Substitutions in a minibinder against an SMI1/KNR4 family protein

The target is an SMI1/KNR4 family protein from Streptomycetaceae.

Target sequence: MGTALPADYRDLVEAFGAGLFDGHVWLLEPGCPDASHDLVADNEGRMEDFEDFWEMGEDKPEQLEEEGSRLVAWGSTYSGEVLYWLVRPGVAPDAWTVMVNESRGPRWEHHDLTCTAFLAGVLTGRVRSEILASRLPAPGHSFRPVGARA

Starting binder, 77 residues: SDDDDDKVDALIELMEIFLDAAIEELKEGGDEEEDEDLKILLKRLERQLEKLMKRHKVSKKQAKKLEKLMKKVKKLF

Predicted complex (target, then binder):
């Protein structure tokens, strides 16, 4: 992954750390002591799992049809949805865009936005995600860091 | 460039939203653990605001907003 993550994501994590936006969206952080919110640990095995599901007959989103394309999770939700970067061959990290999936369902979305713009958009209602629409935009705003409970 | 401005705008928007929410929660009062978590968030946001203000690439509009947000945080500490 080289230097390998987008600059906007690095700034976002530096500002907030891993934590829960609006009671629904968890921001993952590389090296988070809580492994369930550690970006590195969360991404282990994900592409292999998707490849198994597609071999078993699940529909592959068209954005991943180009060989070498992959997904890297940067966020997740309390309901099990996952927020990814779409990583295509030859595309620099600062140009990665967002995919959203129901982790146990067939729906995918692609949004031509950085992760920070996507997050701001769905929390404010400027960006609509059909997958996230049942919970976002929330009636109010809050942030809870992961370490808060300790 | 315009792409860089959009990325910084989104971060500033998120920082403003959650800075304002944290300040409002502190005014309303809560238990001591919640207040401490809010202060930790506000200190992190203060540090990031300082970093953004030092970037020579921010626009005048962005700089004005950053200065206003920094003022809000400085009043708390």
């Amino acid at each position: 992954m080289g230097t390998a993550l987008p600059a906007d994501y690095r700034d976002l994590v530096e500002a907030f750390g891993a934590g829960l936006f609006d009671g629904h969206v968890w921001l993952l952080e590389p090296g988070c002591p809580d492994a369930s919110h550690d970006l590195v640990a969360d991404n282990e095995g994900r592409m292999e799992d998707f490849e198994d599901f597609w071999e078993m007959g699940e529909d592959k989103p068209e954005q991943l049809e180009e060989e070498g394309s992959r997904l890297v999770a940067w966020g997740s939700t309390y309901s099990g949805e996952v927020l990814y970067w779409l990583v295509r061959p030859g595309v620099a990290p600062d140009a990665w865009t967002v995919m959203v999936n129901e982790s146990r369902g067939p729906r995918w979305e692609h949004h031509d936005l950085t992760c920070t713009a996507f997050l701001a958009g769905v929390l404010t209602g400027r960006v609509r995600s059909e997958i996230l629409a049942s919970r976002l935009p929330a009636p109010g705003h809050s942030f809870r860091p992961v370490g808060a409970r300790a | 460039s315009d792409d860089d401005d959009d990325k910084v705008d989104a971060l500033i928007e998120l920082m403003e939203i959650f800075l304002d929410a944290a300040i409002e929660e502190l005014k309303e009062g809560g238990d001591e653990e919640e207040d401490e978590d809010l202060k930790i968030l506000l200190k992190r946001l203060e540090r990031q605001l300082e970093k953004l203000m030092k970037r020579h690439k921010v626009s005048k509009k962005q700089a004005k907003k950053l200065e206003k947000l920094m003022k809000k945080v400085k009043k708390l500490f």

All structures and changes in binding described here are computed, not measured.

Owing to R44K, the complex is predicted to weaken. Arg44, in the binder's second helix, hydrogen-bonds to the backbone of target Val13 and Glu14, whereas lysine only grazes this stretch. The charge is unchanged, so the loss probably reflects arginine's longer reach and richer hydrogen bonding. The starting design remains the parent sequence.

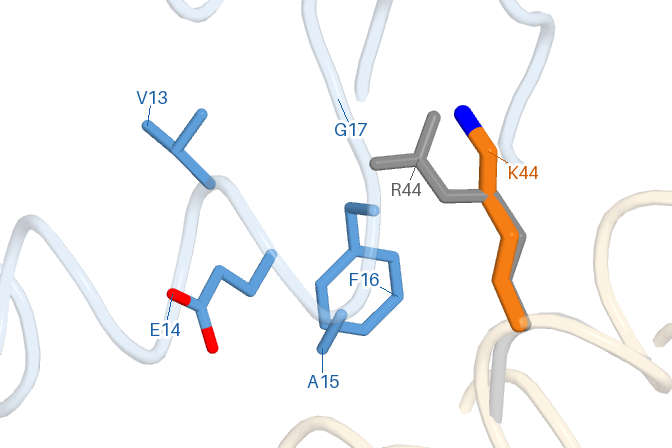
R44K beside target Val13 to Gly17, with the old side chain gray, the new one orange and target residues blue. Dashes in these pictures mark polar contacts in a single prediction; the text goes by what most predictions agree on, which may be fewer bonds.

Relative to the parent sequence, F18L/A21L probably binds far worse. In the parent's first helix, Phe18 lies among target Phe16, Phe21, Asp22, Leu123 and His141 to Phe143, while Ala21 touches target His141. The variant cannot be placed reliably. Removing a ring from such aromatic surroundings is a plausible cause, although Leu21 may contribute.

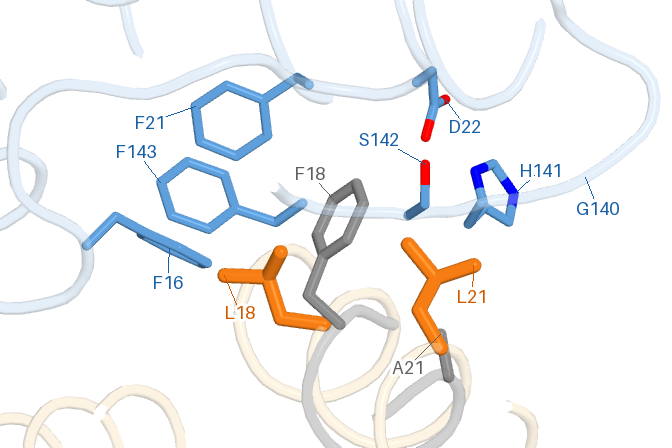
F18L/A21L laid onto the earlier pose, near target Phe16, Phe21, Asp22 and Gly140 to Phe143.

All told, the H56Y variant is predicted to bind the target more strongly. His56, in a binder loop, has no stable contact, but the longer tyrosine rests against target Asp11 and hydrogen-bonds to it, which likely explains the gain. Binder Gln48 and Arg55 also pick up target Glu14, while Lys7 and Leu41 give up some contacts. This variant becomes the parent sequence.

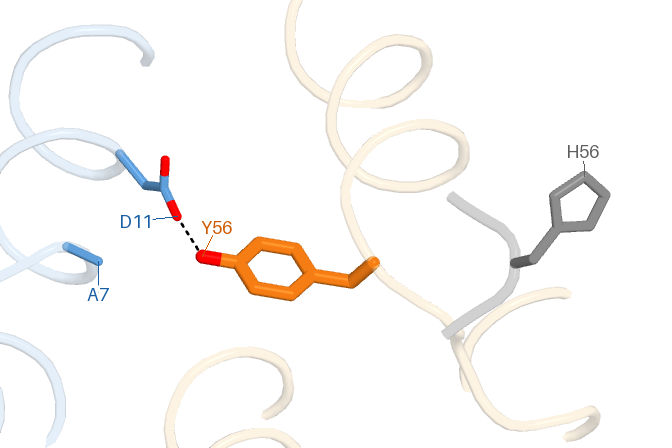
H56Y near target Ala7 and Asp11, with the old binder laid onto the new pose.

Versus the parent sequence, L41F/R44M is probably an equally good binder, and it is not retained. At binder position 41, in the second helix, phenylalanine keeps leucine's contact with target Phe143 and adds target Phe16. Met44 loses arginine's hydrogen bonds to the target backbone at Val13 to Ala15. A gain may offset a loss, but the two are not separated.

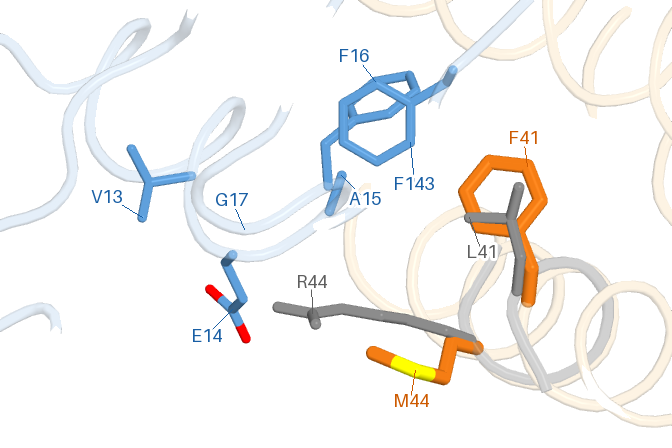
L41F/R44M beside target Val13 to Gly17 and Phe143.

Next to the parent sequence, A21T/L41Y is expected to bind the target worse. Binder Tyr41 meets target Phe16 and Phe143, much as phenylalanine does, but Thr21 only brushes target His141 and Ser142. Binder Leu45 loses target Phe16, and Glu33 loses a salt bridge to target Arg149. Either substitution could be responsible.

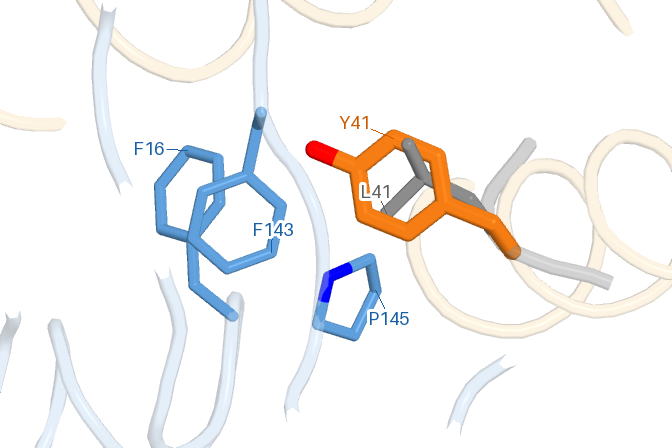
L41Y near target Phe16, Phe143 and Pro145.

The F18R/R55M variant's engagement with the target likely fades sharply. It replaces the binder's Phe18 ring with a charged chain and removes the salt bridges from second-helix Arg55 to target Asp11 and Glu14. No dependable pose emerges, and both changes are plausibly costly.

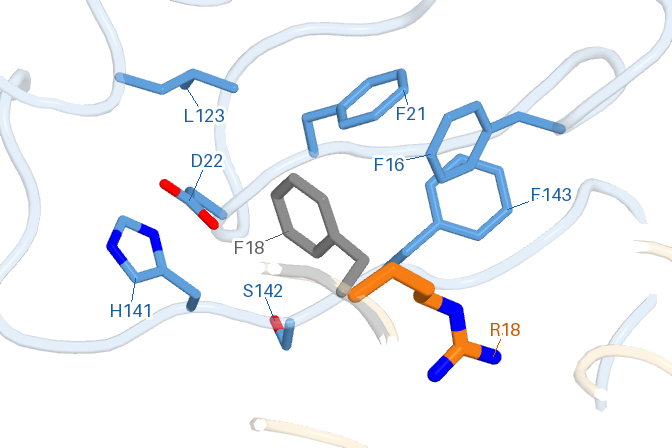
F18R laid onto the earlier pose, among target Phe16, Phe21, Asp22, Leu123 and His141 to Phe143.

With F18S/Q48H, the modelled complex weakens greatly. Of the target residues around binder Phe18, the small serine reaches only Phe16. In the second helix, His48 keeps glutamine's contacts with target Glu14 and Ala15 and adds hydrogen bonding to target Asp11, though binder Lys51 loses its salt bridge to Glu14. The vacated aromatic pocket seems the likeliest cause.

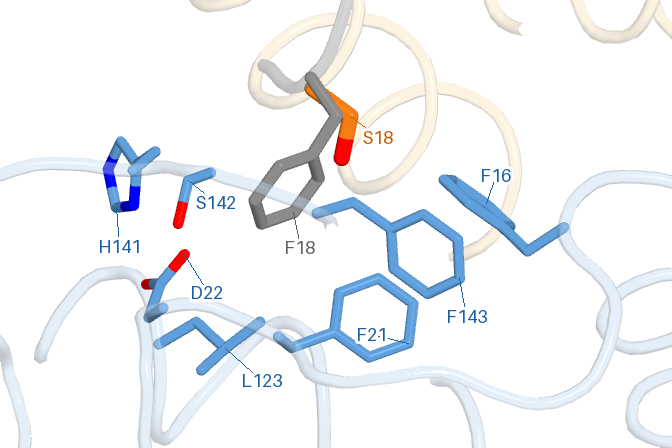
F18S among target Phe16, Phe21, Asp22, Leu123 and His141 to Phe143.

Relative to the parent sequence, M15R/A21L probably binds much worse. Met15, in the binder's first helix, normally covers target Ala15 and Phe16, a nonpolar surface that would poorly accommodate a charge. However, the variant has no reliable pose, and Leu21 again accompanies a large loss, so arginine cannot be singled out.

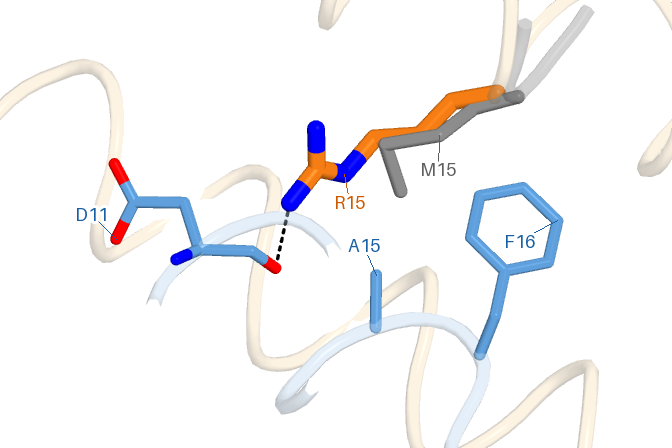
M15R near target Asp11, Ala15 and Phe16.

Overall, the K7R variant is predicted to bind the target no differently, and the parent sequence stands. Early in the binder's first helix, lysine and arginine both touch target Asp8 and form a salt bridge with target Asp94. Arginine's added packing on Asp94 brings no evident benefit.

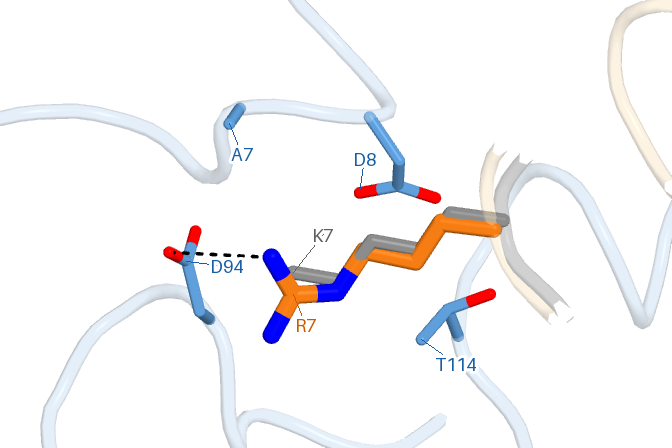
K7R near target Ala7, Asp8, Asp94 and Thr114.

Versus the parent sequence, L14I/F18Y is probably the stronger binder. In the first helix, Ile14 retains leucine's contacts with target Phe16, Leu119 and Ala120 and extends to Leu12 and Thr116. Binder Tyr18 preserves the ring's packing and adds a hydrogen bond to target Asp22. Elsewhere, binder Leu41 regains target Phe16, and Gln48 hydrogen-bonds to target Asp11 and Glu14. Fuller packing and the new hydroxyl may both help, and the pair is carried into the parent sequence.

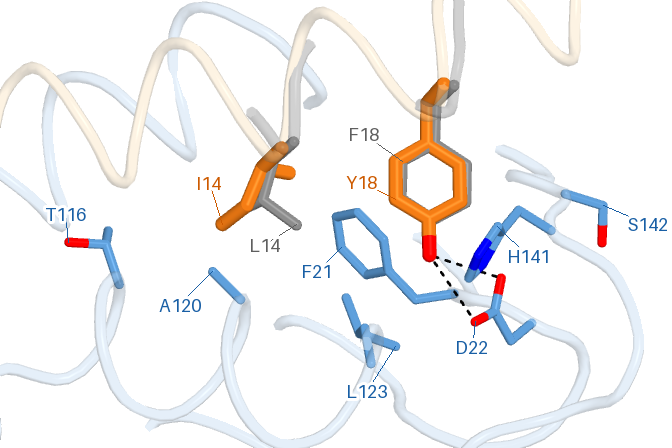
L14I/F18Y among target Phe21, Asp22, Thr116, Ala120, Leu123, His141 and Ser142.

Next to this new parent, K7Y/Q48F is expected to bind the target worse. Binder Tyr7 trades the salt bridge with target Asp94 for a hydrogen bond to target Asp11. Phe48 stays against target Asp11, Glu14 and Ala15 but cannot supply glutamine's hydrogen bonds, and binder Leu52 leaves Asp11. The lost charge pair or the bulky ring beside acidic residues could account for the decline.

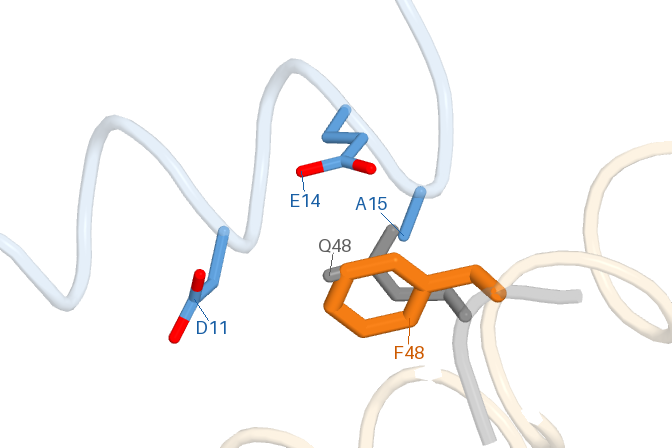
Q48F beside target Asp11, Glu14 and Ala15.

When K7R is made in the current parent sequence, engagement with the target likely remains steady. Arginine again keeps the salt bridge to target Asp94 and now also touches target Thr114. Either basic side chain appears adequate, and the binder keeps Lys7.

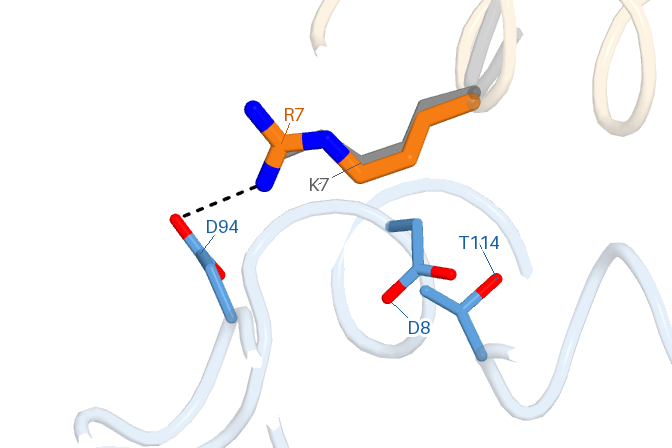
K7R near target Asp8, Asp94 and Thr114.

Owing to E13D/Q48K, the complex is predicted to weaken. In the binder's first helix, Asp13 maintains glutamate's salt bridge to target Arg126, while Lys48 replaces hydrogen bonds to target Asp11 and Glu14 with salt bridges. These apparently suitable pairings do not explain the result, although binder Lys7 and Leu52 lose contact with target Asp8 and Asp11, respectively.

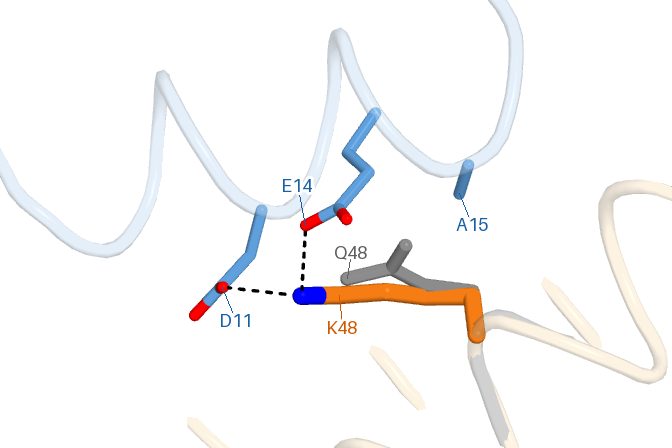
Q48K beside target Asp11, Glu14 and Ala15.

Relative to the parent sequence, L11H/Q48F probably binds far worse. Leu11, in the binder's first helix, lies against target Asp11 and Leu12. Histidine adds contacts with target Asp8 and Thr116, including a hydrogen bond to the Asp8 backbone, but places a polar ring against Leu12. Phe48 again forfeits glutamine's hydrogen bonds, and binder Lys7, Leu41 and Leu52 shed contacts. The drop exceeds that of K7Y/Q48F, suggesting that position 11 prefers a nonpolar residue.

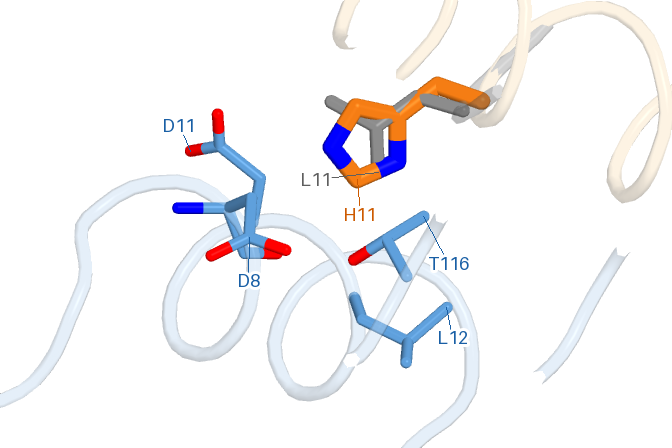
L11H among target Asp8, Asp11, Leu12 and Thr116.

All told, the I14W/E33D variant is predicted to bind the target much more weakly. Binder Ile14 sits among target Leu12, Phe16, Thr116, Leu119 and Ala120, whereas second-helix Glu33 only skims target Arg149. The variant has no trustworthy pose, most plausibly because tryptophan is too large for the space that isoleucine fills.

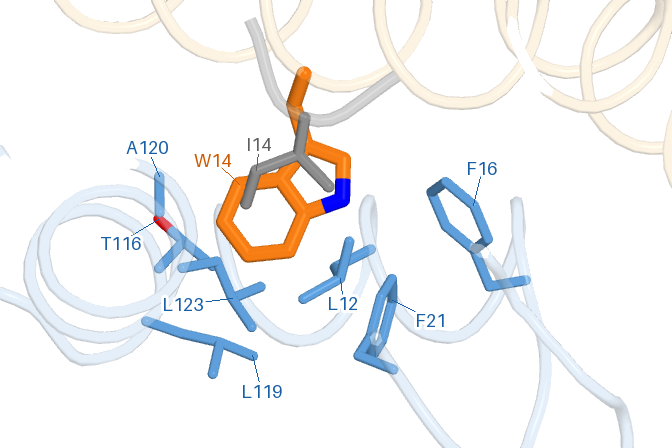
I14W among target Leu12, Phe16, Phe21, Thr116, Leu119, Ala120 and Leu123.

Versus the parent sequence, A21Y/Q48V is probably the stronger binder. Binder Tyr21 extends alanine's contact with target His141 across Ser142 and Phe143. Val48 keeps packing on target Glu14 and Ala15 but relinquishes Asp11 and glutamine's hydrogen bonds, which are therefore dispensable in this combination. Binder Glu25 also loses its salt bridge to target Arg144. Broader aromatic packing may outweigh these losses, though neither substitution is tested alone. Both are retained.

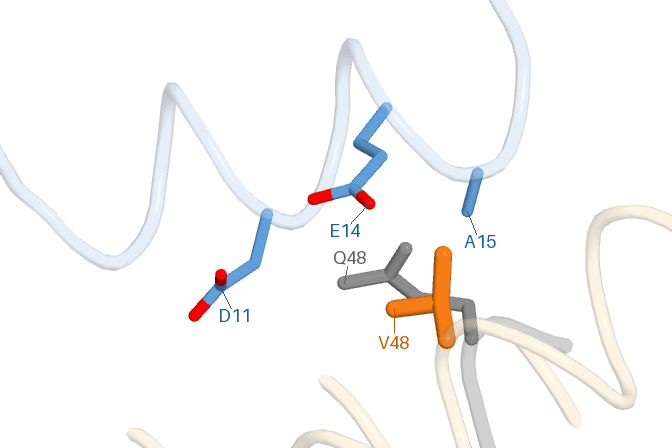
Q48V beside target Asp11, Glu14 and Ala15.

This variant is the best overall. It carries L14I/F18Y/A21Y/Q48V/H56Y, has a confidently modelled interface and is predicted to bind far better than the starting design.

Final binder: SDDDDDKVDALIEIMEIYLDYAIEELKEGGDEEEDEDLKILLKRLERVLEKLMKRYKVSKKQAKKLEKLMKKVKKLF

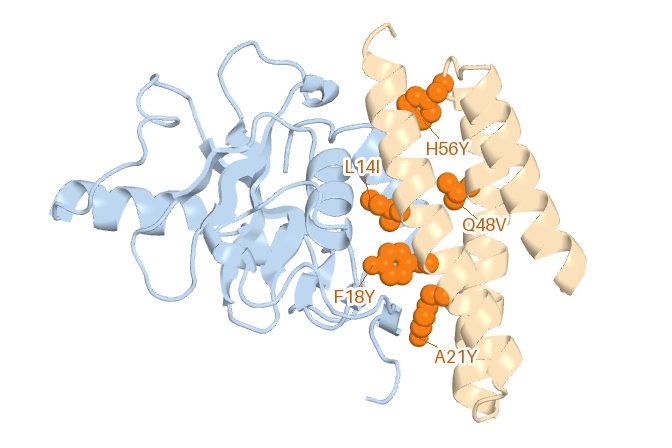
The final complex, with the target pale blue, the binder pale orange and side chains that differ from the start as orange spheres.

The predictions favor a nonpolar and aromatic core on the binder's first helix. Position 18 appears to need a ring for the target's Phe16, Phe21 and Phe143 pocket, with tyrosine also reaching Asp22. Isoleucine or leucine suits position 14, Leu11 and Met15 cover target Leu12 and Phe16, and Tyr21 spans target His141 to Phe143. On the second helix, the hydrophobic Leu41 and Leu45 close over target Phe16, and a compact valine fits at 48.

Around this core, the predictions favor complementary polar groups: binder Arg44 against the target backbone at Val13 to Ala15, Lys51 and Arg55 toward the acidic Asp11/Glu14 patch, Tyr56 on target Asp11, and Glu13 opposite target Arg126. Lysine and arginine serve equally at position 7. Lysine at 44 is disfavored on its own. On the weaker evidence of paired substitutions, the choices to avoid are nonaromatic residues at 18, tryptophan at 14, histidine at 11, arginine at 15, leucine or threonine at 21, and phenylalanine, histidine or lysine at 48.